The target is ribosomal protein S18-alanine N-acetyltransferase from Candidatus Colimorpha enterica: MERRADGITVVPLEHSRIGEIAAIEALCFSDPWSEASFFSAAENGMYSFYAAIDPVTGRVCGYGGMFTVCDSAEIATVAVLPEYRGRGIGLMIMNFLITDAEKRGAEAVHLEVRESNLPAIALYEKCGFTKDGRRKGYYRFPKEDAVLMTKHMTSLPL

The starting design was a 63-residue minibinder: QEISEEDLERIRKAAVRILARYPEDEQEEVKKKQLKYFKENGFPEEDLAHDLEELIEEYRKKR

In silico complex, binder last:
Amino acid sequence: MERRADGITVVPLEHSRIGEIAAIEALCFSDPWSEASFFSAAENGMYSFYAAIDPVTGRVCGYGGMFTVCDSAEIATVAVLPEYRGRGIGLMIMNFLITDAEKRGAEAVHLEVRESNLPAIALYEKCGFTKDGRRKGYYRFPKEDAVLMTKHMTSLPL
Amino acid sequence: QEISEEDLERIRKAAVRILARYPEDEQEEVKKKQLKYFKENGFPEEDLAHDLEELIEEYRKKR
Repeated sequence: MERRADGITVVPLEHSRIGEIAAIEALCFSDPWSEASFFSAAENGMYSFYAAIDPVTGRVCGYGGMFTVCDSAEIATVAVLPEYRGRGIGLMIMNFLITDAEKRGAEAVHLEVRESNLPAIALYEKCGFTKDGRRKGYYRFPKEDAVLMTKHMTSLPL
Repeated sequence: QEISEEDLERIRKAAVRILARYPEDEQEEVKKKQLKYFKENGFPEEDLAHDLEELIEEYRKKR
């Protein structure tokens, strides 16, 4: 068992924290989800969200969300506040999402990431994702290609 | 229970992104499976393939 986050806990997203999530999203992304969009998705049973909470401040320091349909899932977003990076929090969030995907019966989990976001790519590779494509000019402001990554859920030891 | 049009569009786009990951010769089967999943989970179904090429292009413009 490994808890690298020094007391940081990851929990299912509570609606009372959606404002904090939306604020972090706006800081981290050039085309952020709105607070209304997070609220709508959180009420949708096909989405799952988890928040990382710093017990010292009581505030959200990271979060992740996932969409599931049939036997596939897609990571919708993963963010960790800059001052909290490098502490294993992103990995904790990803592990909760992957466990959730497994419980939902997903056979594969997909994501897109800016090709310049080497820390995120490294995190995803640590989680068992591999690069399986590229989308030219996928991101804007600045324009940038996406790396497409997939984790195949090879799951049960039987 | 009641799903906004914004939610439906987000779901459609996510489903299209997933669909686009499959080889072209498997995509029609996957689409049928996704539509069945929507029905079984009480969501209004949409024709995911009625404009697949256009949705893929729109997908390239996002985030």

The site combined a hydrophobic patch, formed by target Met46, Phe67 and Val69, with a charged region around Glu74, Glu112, Asp132 and Arg135. The binder's first helix ran from target Trp33 and Ser37, across Phe67, to the acidic residues. Its second helix lay against target Val69, Cys70 and Asp71, and its last reached Arg135.

All structures and binding effects here were predicted, not measured, and may be mistaken. Each trial made one substitution in the parent, the best design up to that point.

## Trial 1: position 10

Changing arginine 10 to serine gave a design that scored far below the parent. In the first helix, Arg10 had packed against target Trp33 and hydrogen-bonded to Ser37. With serine, no reliable binding pose emerged. Presumably so short a side chain could not replace arginine's reach to either partner.

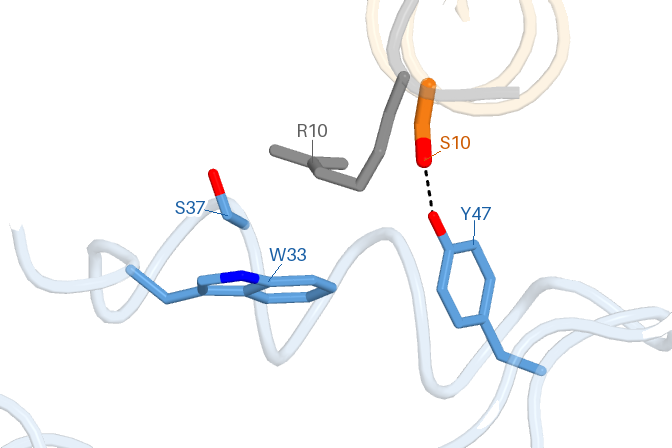
Arginine 10 to serine near target Trp33, Ser37 and Tyr47, with the old side chain gray, the new one orange and target residues blue. Only one of the repeated predictions is pictured each time, with dashes for its possible hydrogen bonds; only those that persist from model to model count as bonds in the text.

## Trial 2: position 20

With alanine 20 to threonine, the design outperformed the parent in silico by a wide margin. Ala20, late in the first helix, had made no consistent target contact, whereas threonine hydrogen-bonded to target Arg135. That arginine also gained a backbone hydrogen bond with binder Arg17, and binder Lys62 paired backbone to backbone with target Lys136.

The added hydroxyl probably helped organize this edge of the interface, outweighing the new proximity of two positive charges, binder Arg21 and target Arg135. This design became the parent.

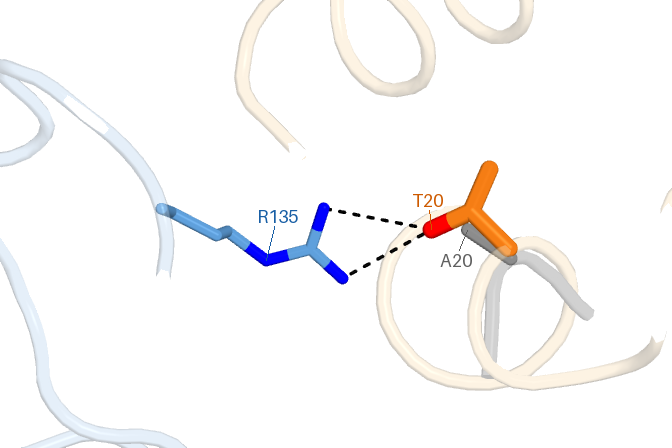
Alanine 20 to threonine beside target Arg135.

## Trial 3: position 63

The substitution of arginine 63 to glutamine was expected to make a much weaker binder. The C-terminal Arg63 had packed against target Arg135 and Leu148, despite the like charge of the former. Glutamine made no lasting contact. Binder Arg17 and Tyr59 also lost their backbone hydrogen bonds with target Arg135, and Arg17 came off Tyr138. The long side chain's packing apparently mattered more than its repulsion.

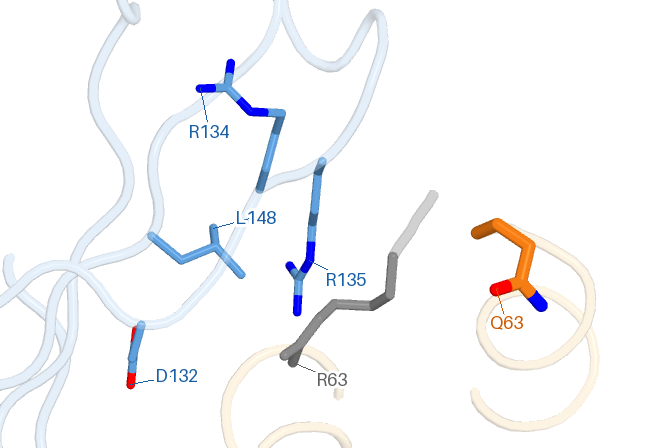
Arginine 63 to glutamine near target Asp132, Arg134, Arg135 and Leu148.

## Trial 4: position 22

Tyrosine 22 to arginine scored about level with the parent, which stayed in place. Tyr22, in the loop after the first helix, had hydrogen-bonded to target Ser72. Arginine found no stable partner, even with target Asp71 nearby, so the original bond seemed to contribute little.

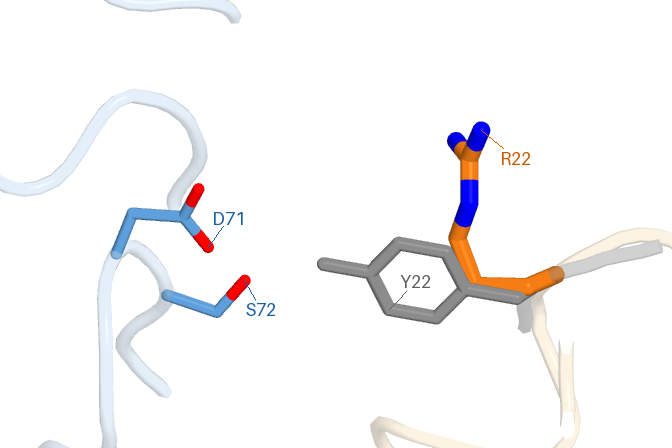
Tyrosine 22 to arginine near target Asp71 and Ser72.

## Trial 5: position 22

A change of tyrosine 22 to histidine left predicted binding essentially unchanged and was not kept. The smaller ring gave up the bond to target Ser72 and held no other contact, while binder Arg17 gained a hydrogen bond to target Tyr138. Again, the tyrosine hydroxyl looked dispensable.

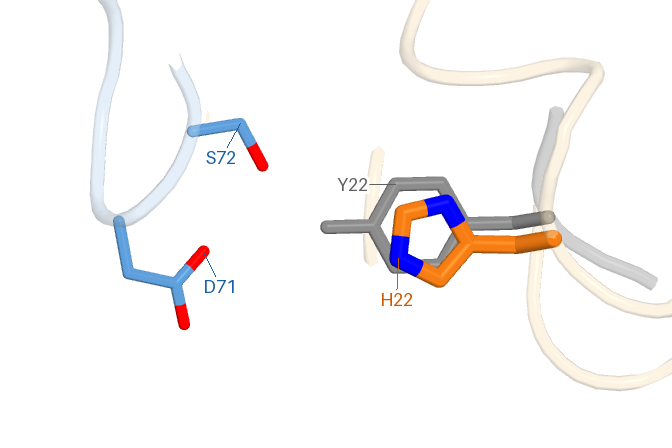
Tyrosine 22 to histidine near target Asp71 and Ser72.

## Trial 6: position 22

When the substitution was tyrosine 22 to tryptophan, the design underperformed badly in silico. Tryptophan only grazed target Asp71 and Ser72, although binder Arg21 gained a hydrogen bond to the backbone of target Met149. Losing the Ser72 bond could not explain this, since arginine and histidine had lost it too. The bulky, rigid indole may have fitted poorly, but the contacts did not show why.

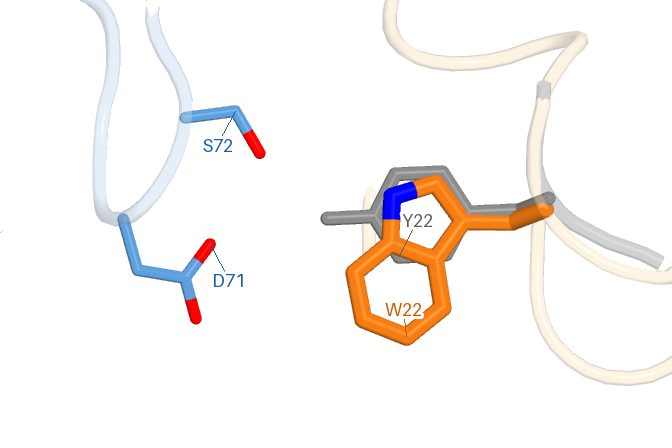
Tyrosine 22 to tryptophan near target Asp71 and Ser72.

## Trial 7: position 62

Lysine 62 to methionine was expected to give a stronger binder. At the end of the last helix, methionine kept the backbone bond to target Lys136 and added packing against Arg135. Binder Arg17 now packed on target Arg135 and hydrogen-bonded to Tyr138. Binder Tyr59 lost its backbone bond with that arginine, and Arg63 no longer held its charge close to it.

A neutral, flexible side chain plausibly suited this basic patch, covering the arginine's hydrocarbon stem without repelling it. The design became the parent, now carrying Thr20 and Met62.

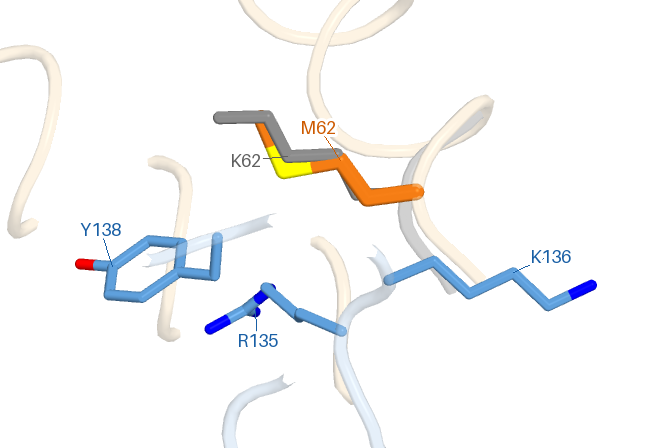
Lysine 62 to methionine beside target Arg135, Lys136 and Tyr138.

## Trial 8: position 3

Isoleucine 3 to leucine made no appreciable difference in silico, and the parent was retained. Near the N-terminus, isoleucine had no regular target contact, and leucine merely brushed target Ser40. Binder Glu6 picked up a hydrogen bond to target Ser37, apparently worth little at this margin of the site.

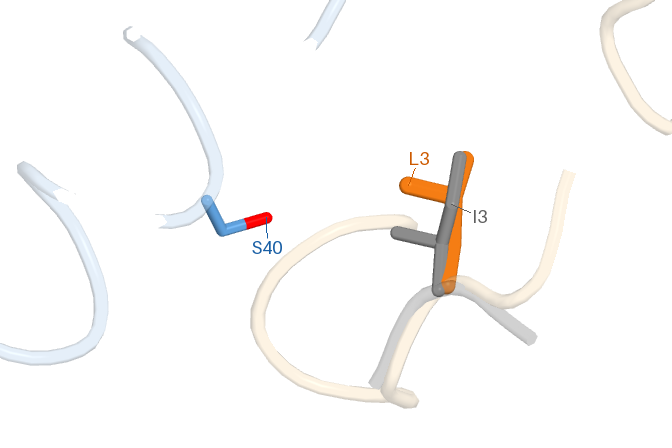
Isoleucine 3 to leucine near target Ser40.

## Trial 9: position 10

The design carrying arginine 10 to tyrosine scored below the parent. The ring packed on target Trp33 and Ser37 but lacked arginine's hydrogen bond to the serine. Binder Asp7 also lost its bond to target Ser37, and binder Arg17 its bond to target Tyr138, while the second helix gained some packing. Taken with the serine variant, this suggested that bulk did part of the job and arginine's polar tip did the rest.

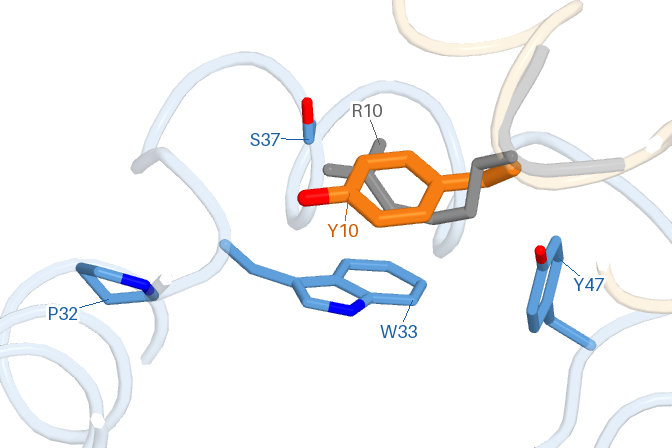
Arginine 10 to tyrosine near target Pro32, Trp33, Ser37 and Tyr47.

## Trial 10: position 59

After tyrosine 59 to phenylalanine, the score was comparable to the parent's, so the tyrosine stayed. In the last helix, both rings packed against target Arg135, and phenylalanine also met Tyr138. The hydroxyl therefore seemed unnecessary for this contact.

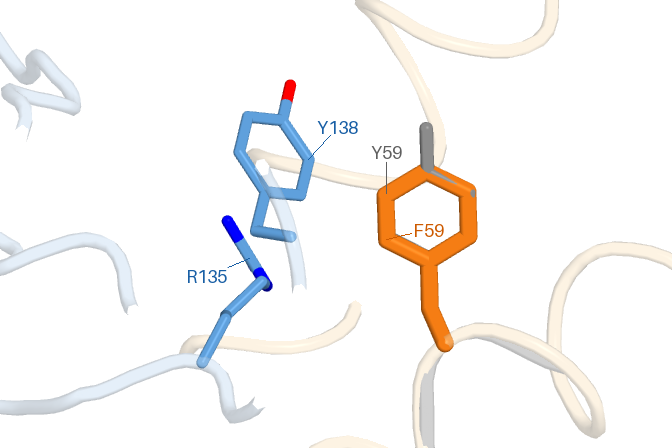
Tyrosine 59 to phenylalanine beside target Arg135 and Tyr138.

## Trial 11: position 37

Tyrosine 37 to serine underperformed the parent in silico. From the second helix, the ring had covered target Val69 and Cys70, whereas serine scarcely reached these or Met46. Binder Ile11 also lost its packing on target Met46. New contacts, including binder Phe38 on target Phe67 and binder Asn41 on target Met46, apparently did not make up for the lost nonpolar cover.

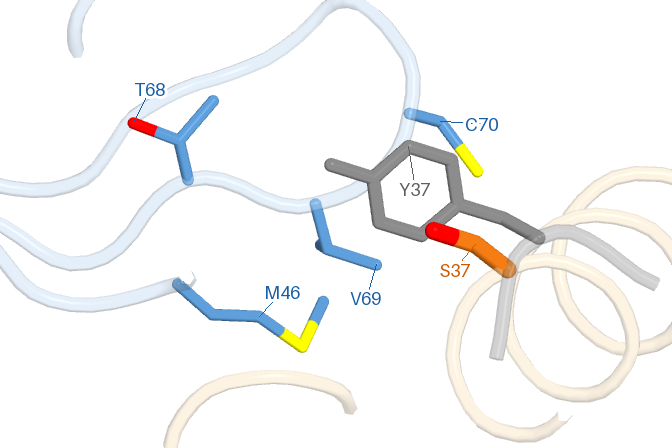
Tyrosine 37 to serine near target Met46, Thr68, Val69 and Cys70.

## Trial 12: position 43

With phenylalanine 43 to tryptophan, the design was expected to bind about as well as the parent and was not carried forward. Either ring, projecting from the loop after the second helix, packed against target Asn44 and Met46. There seemed to be room for the larger one, but nothing more for it to grip.

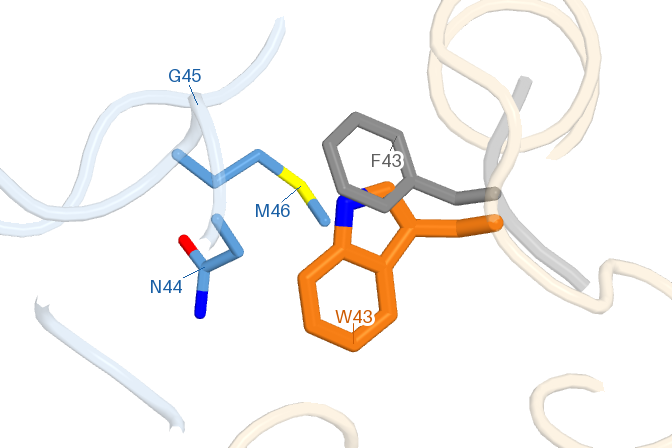
Phenylalanine 43 to tryptophan beside target Asn44, Gly45 and Met46.

## Trial 13: position 18

Substituting isoleucine 18 to glutamine sent the score far below the parent's. Ile18, in the first helix, had nestled against target Phe67, Ser72, Glu74 and His110. Glutamine made only glancing contacts in this area, and binder Arg17 lost its packing on target Arg135. Small gains elsewhere did not compensate. A flexible amide was probably a poor replacement for a compact hydrophobe at the center of the interface.

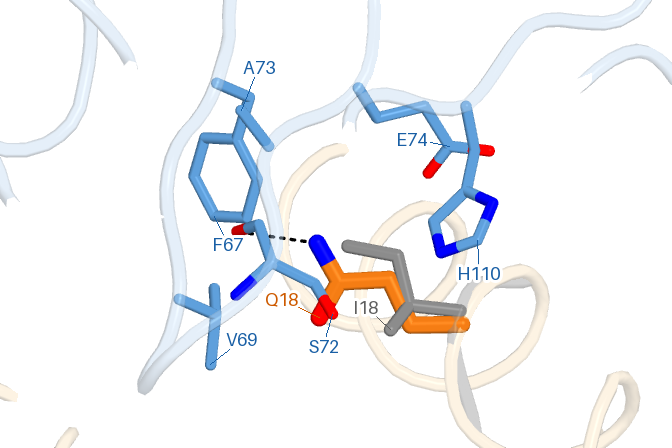
Isoleucine 18 to glutamine among target Phe67, Val69, Ser72, Ala73, Glu74 and His110.

## Trial 14: position 33

Lysine 33 to aspartate performed on a par with the parent in silico and was not adopted. Lys33, in the second helix, had packed on target Cys70 and formed a salt bridge with Asp71. Aspartate lost the bridge and kept only a faint contact with the cysteine. Tolerance of a charge reversal suggested that this ion pair added little, as is common near solvent.

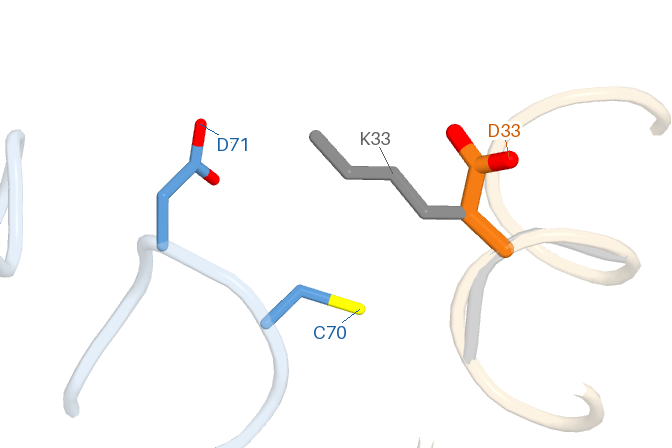
Lysine 33 to aspartate near target Cys70 and Asp71.

## Trial 15: position 11

A far weaker binder was expected from isoleucine 11 to phenylalanine. Ile11 had packed from the first helix onto target Met46 and Phe67, but the ring contacted Asn44 and Tyr47 instead. Binder Tyr37 and Phe38 gained packing on the vacated patch, and Glu6 replaced Asp7 in bonding to target Ser37. Phenylalanine was probably too large for the isoleucine's niche, so hydrophobicity alone was not enough.

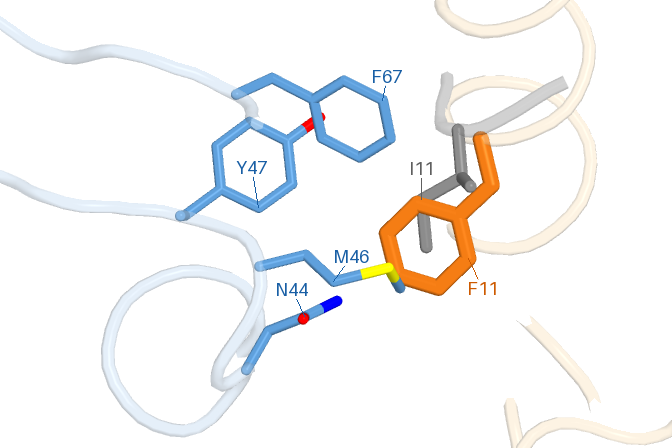
Isoleucine 11 to phenylalanine among target Asn44, Met46, Tyr47 and Phe67.

## Trial 16: position 17

Arginine 17 to tyrosine underperformed the parent in silico by a large margin. Arg17, in the first helix, had formed salt bridges with target Glu74 and Glu112 while engaging Arg135 and Tyr138. Tyrosine packed on the glutamates and kept a hydrogen bond to Tyr138, but lost the bridges and the Arg135 contacts. Binder Asp7 and Arg10 also let go of target Ser37. A neutral ring presumably covered the acidic pair without satisfying its charge.

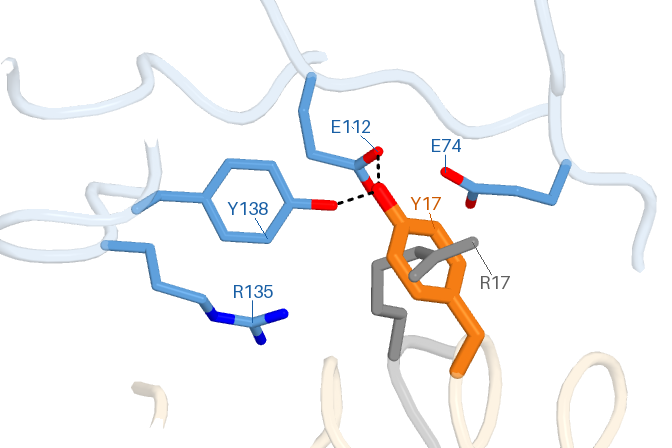
Arginine 17 to tyrosine among target Glu74, Glu112, Arg135 and Tyr138.

## Trial 17: position 33

For lysine 33 to tyrosine, the design scored below the parent. Tyrosine kept the packing on target Cys70 and lost the salt bridge to Asp71. Aspartate had lost that bridge without penalty, so the cost may have come from the ring's bulk or lower polarity. The contacts left the cause unresolved.

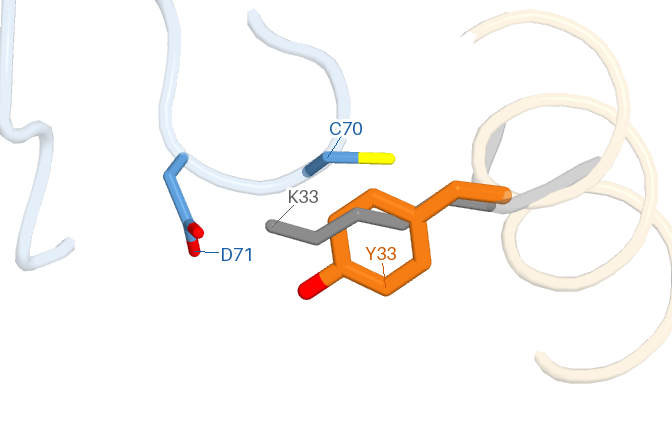
Lysine 33 to tyrosine near target Cys70 and Asp71.

## What the target wants

The best design came from trial 7 and combined alanine 20 to threonine with lysine 62 to methionine. It scored far above the start, with a confidently predicted interface.

Its sequence was: QEISEEDLERIRKAAVRILTRYPEDEQEEVKKKQLKYFKENGFPEEDLAHDLEELIEEYRKMR

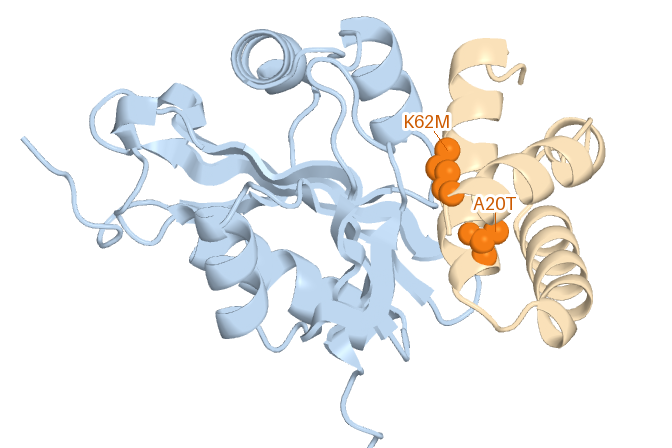
The final complex, with the target pale blue, the binder pale orange and the side chains that differ from the start as orange spheres.

The predictions favor a first helix that carries most of the interface. They call for compact, branched hydrophobes at binder positions 11 and 18 over target Phe67, arginine at 10 for target Trp33 and Ser37, and arginine at 17 for target Glu74 and Glu112. On the second helix, they favor an aromatic ring at 37 over target Val69 and Cys70. Binder Arg21, which bridged to target Glu112 and Asp132, also looked central but was never varied.

Both predicted gains came around target Arg135, from a small hydrogen-bonding side chain at binder position 20 and a neutral, flexible one at 62. Arginine was preferred to glutamine at 63, although that was tested before Met62 arrived. Binder positions 3, 43 and 59 accepted conservative changes, and the polar contacts at 22 and 33 appeared optional.

The models argue against shortening the side chains at 10 or 37, putting a polar amide at 18, or removing the charge at 17. They also disfavor adding bulk for its own sake, as with phenylalanine at 11, tryptophan at 22 or tyrosine at 33.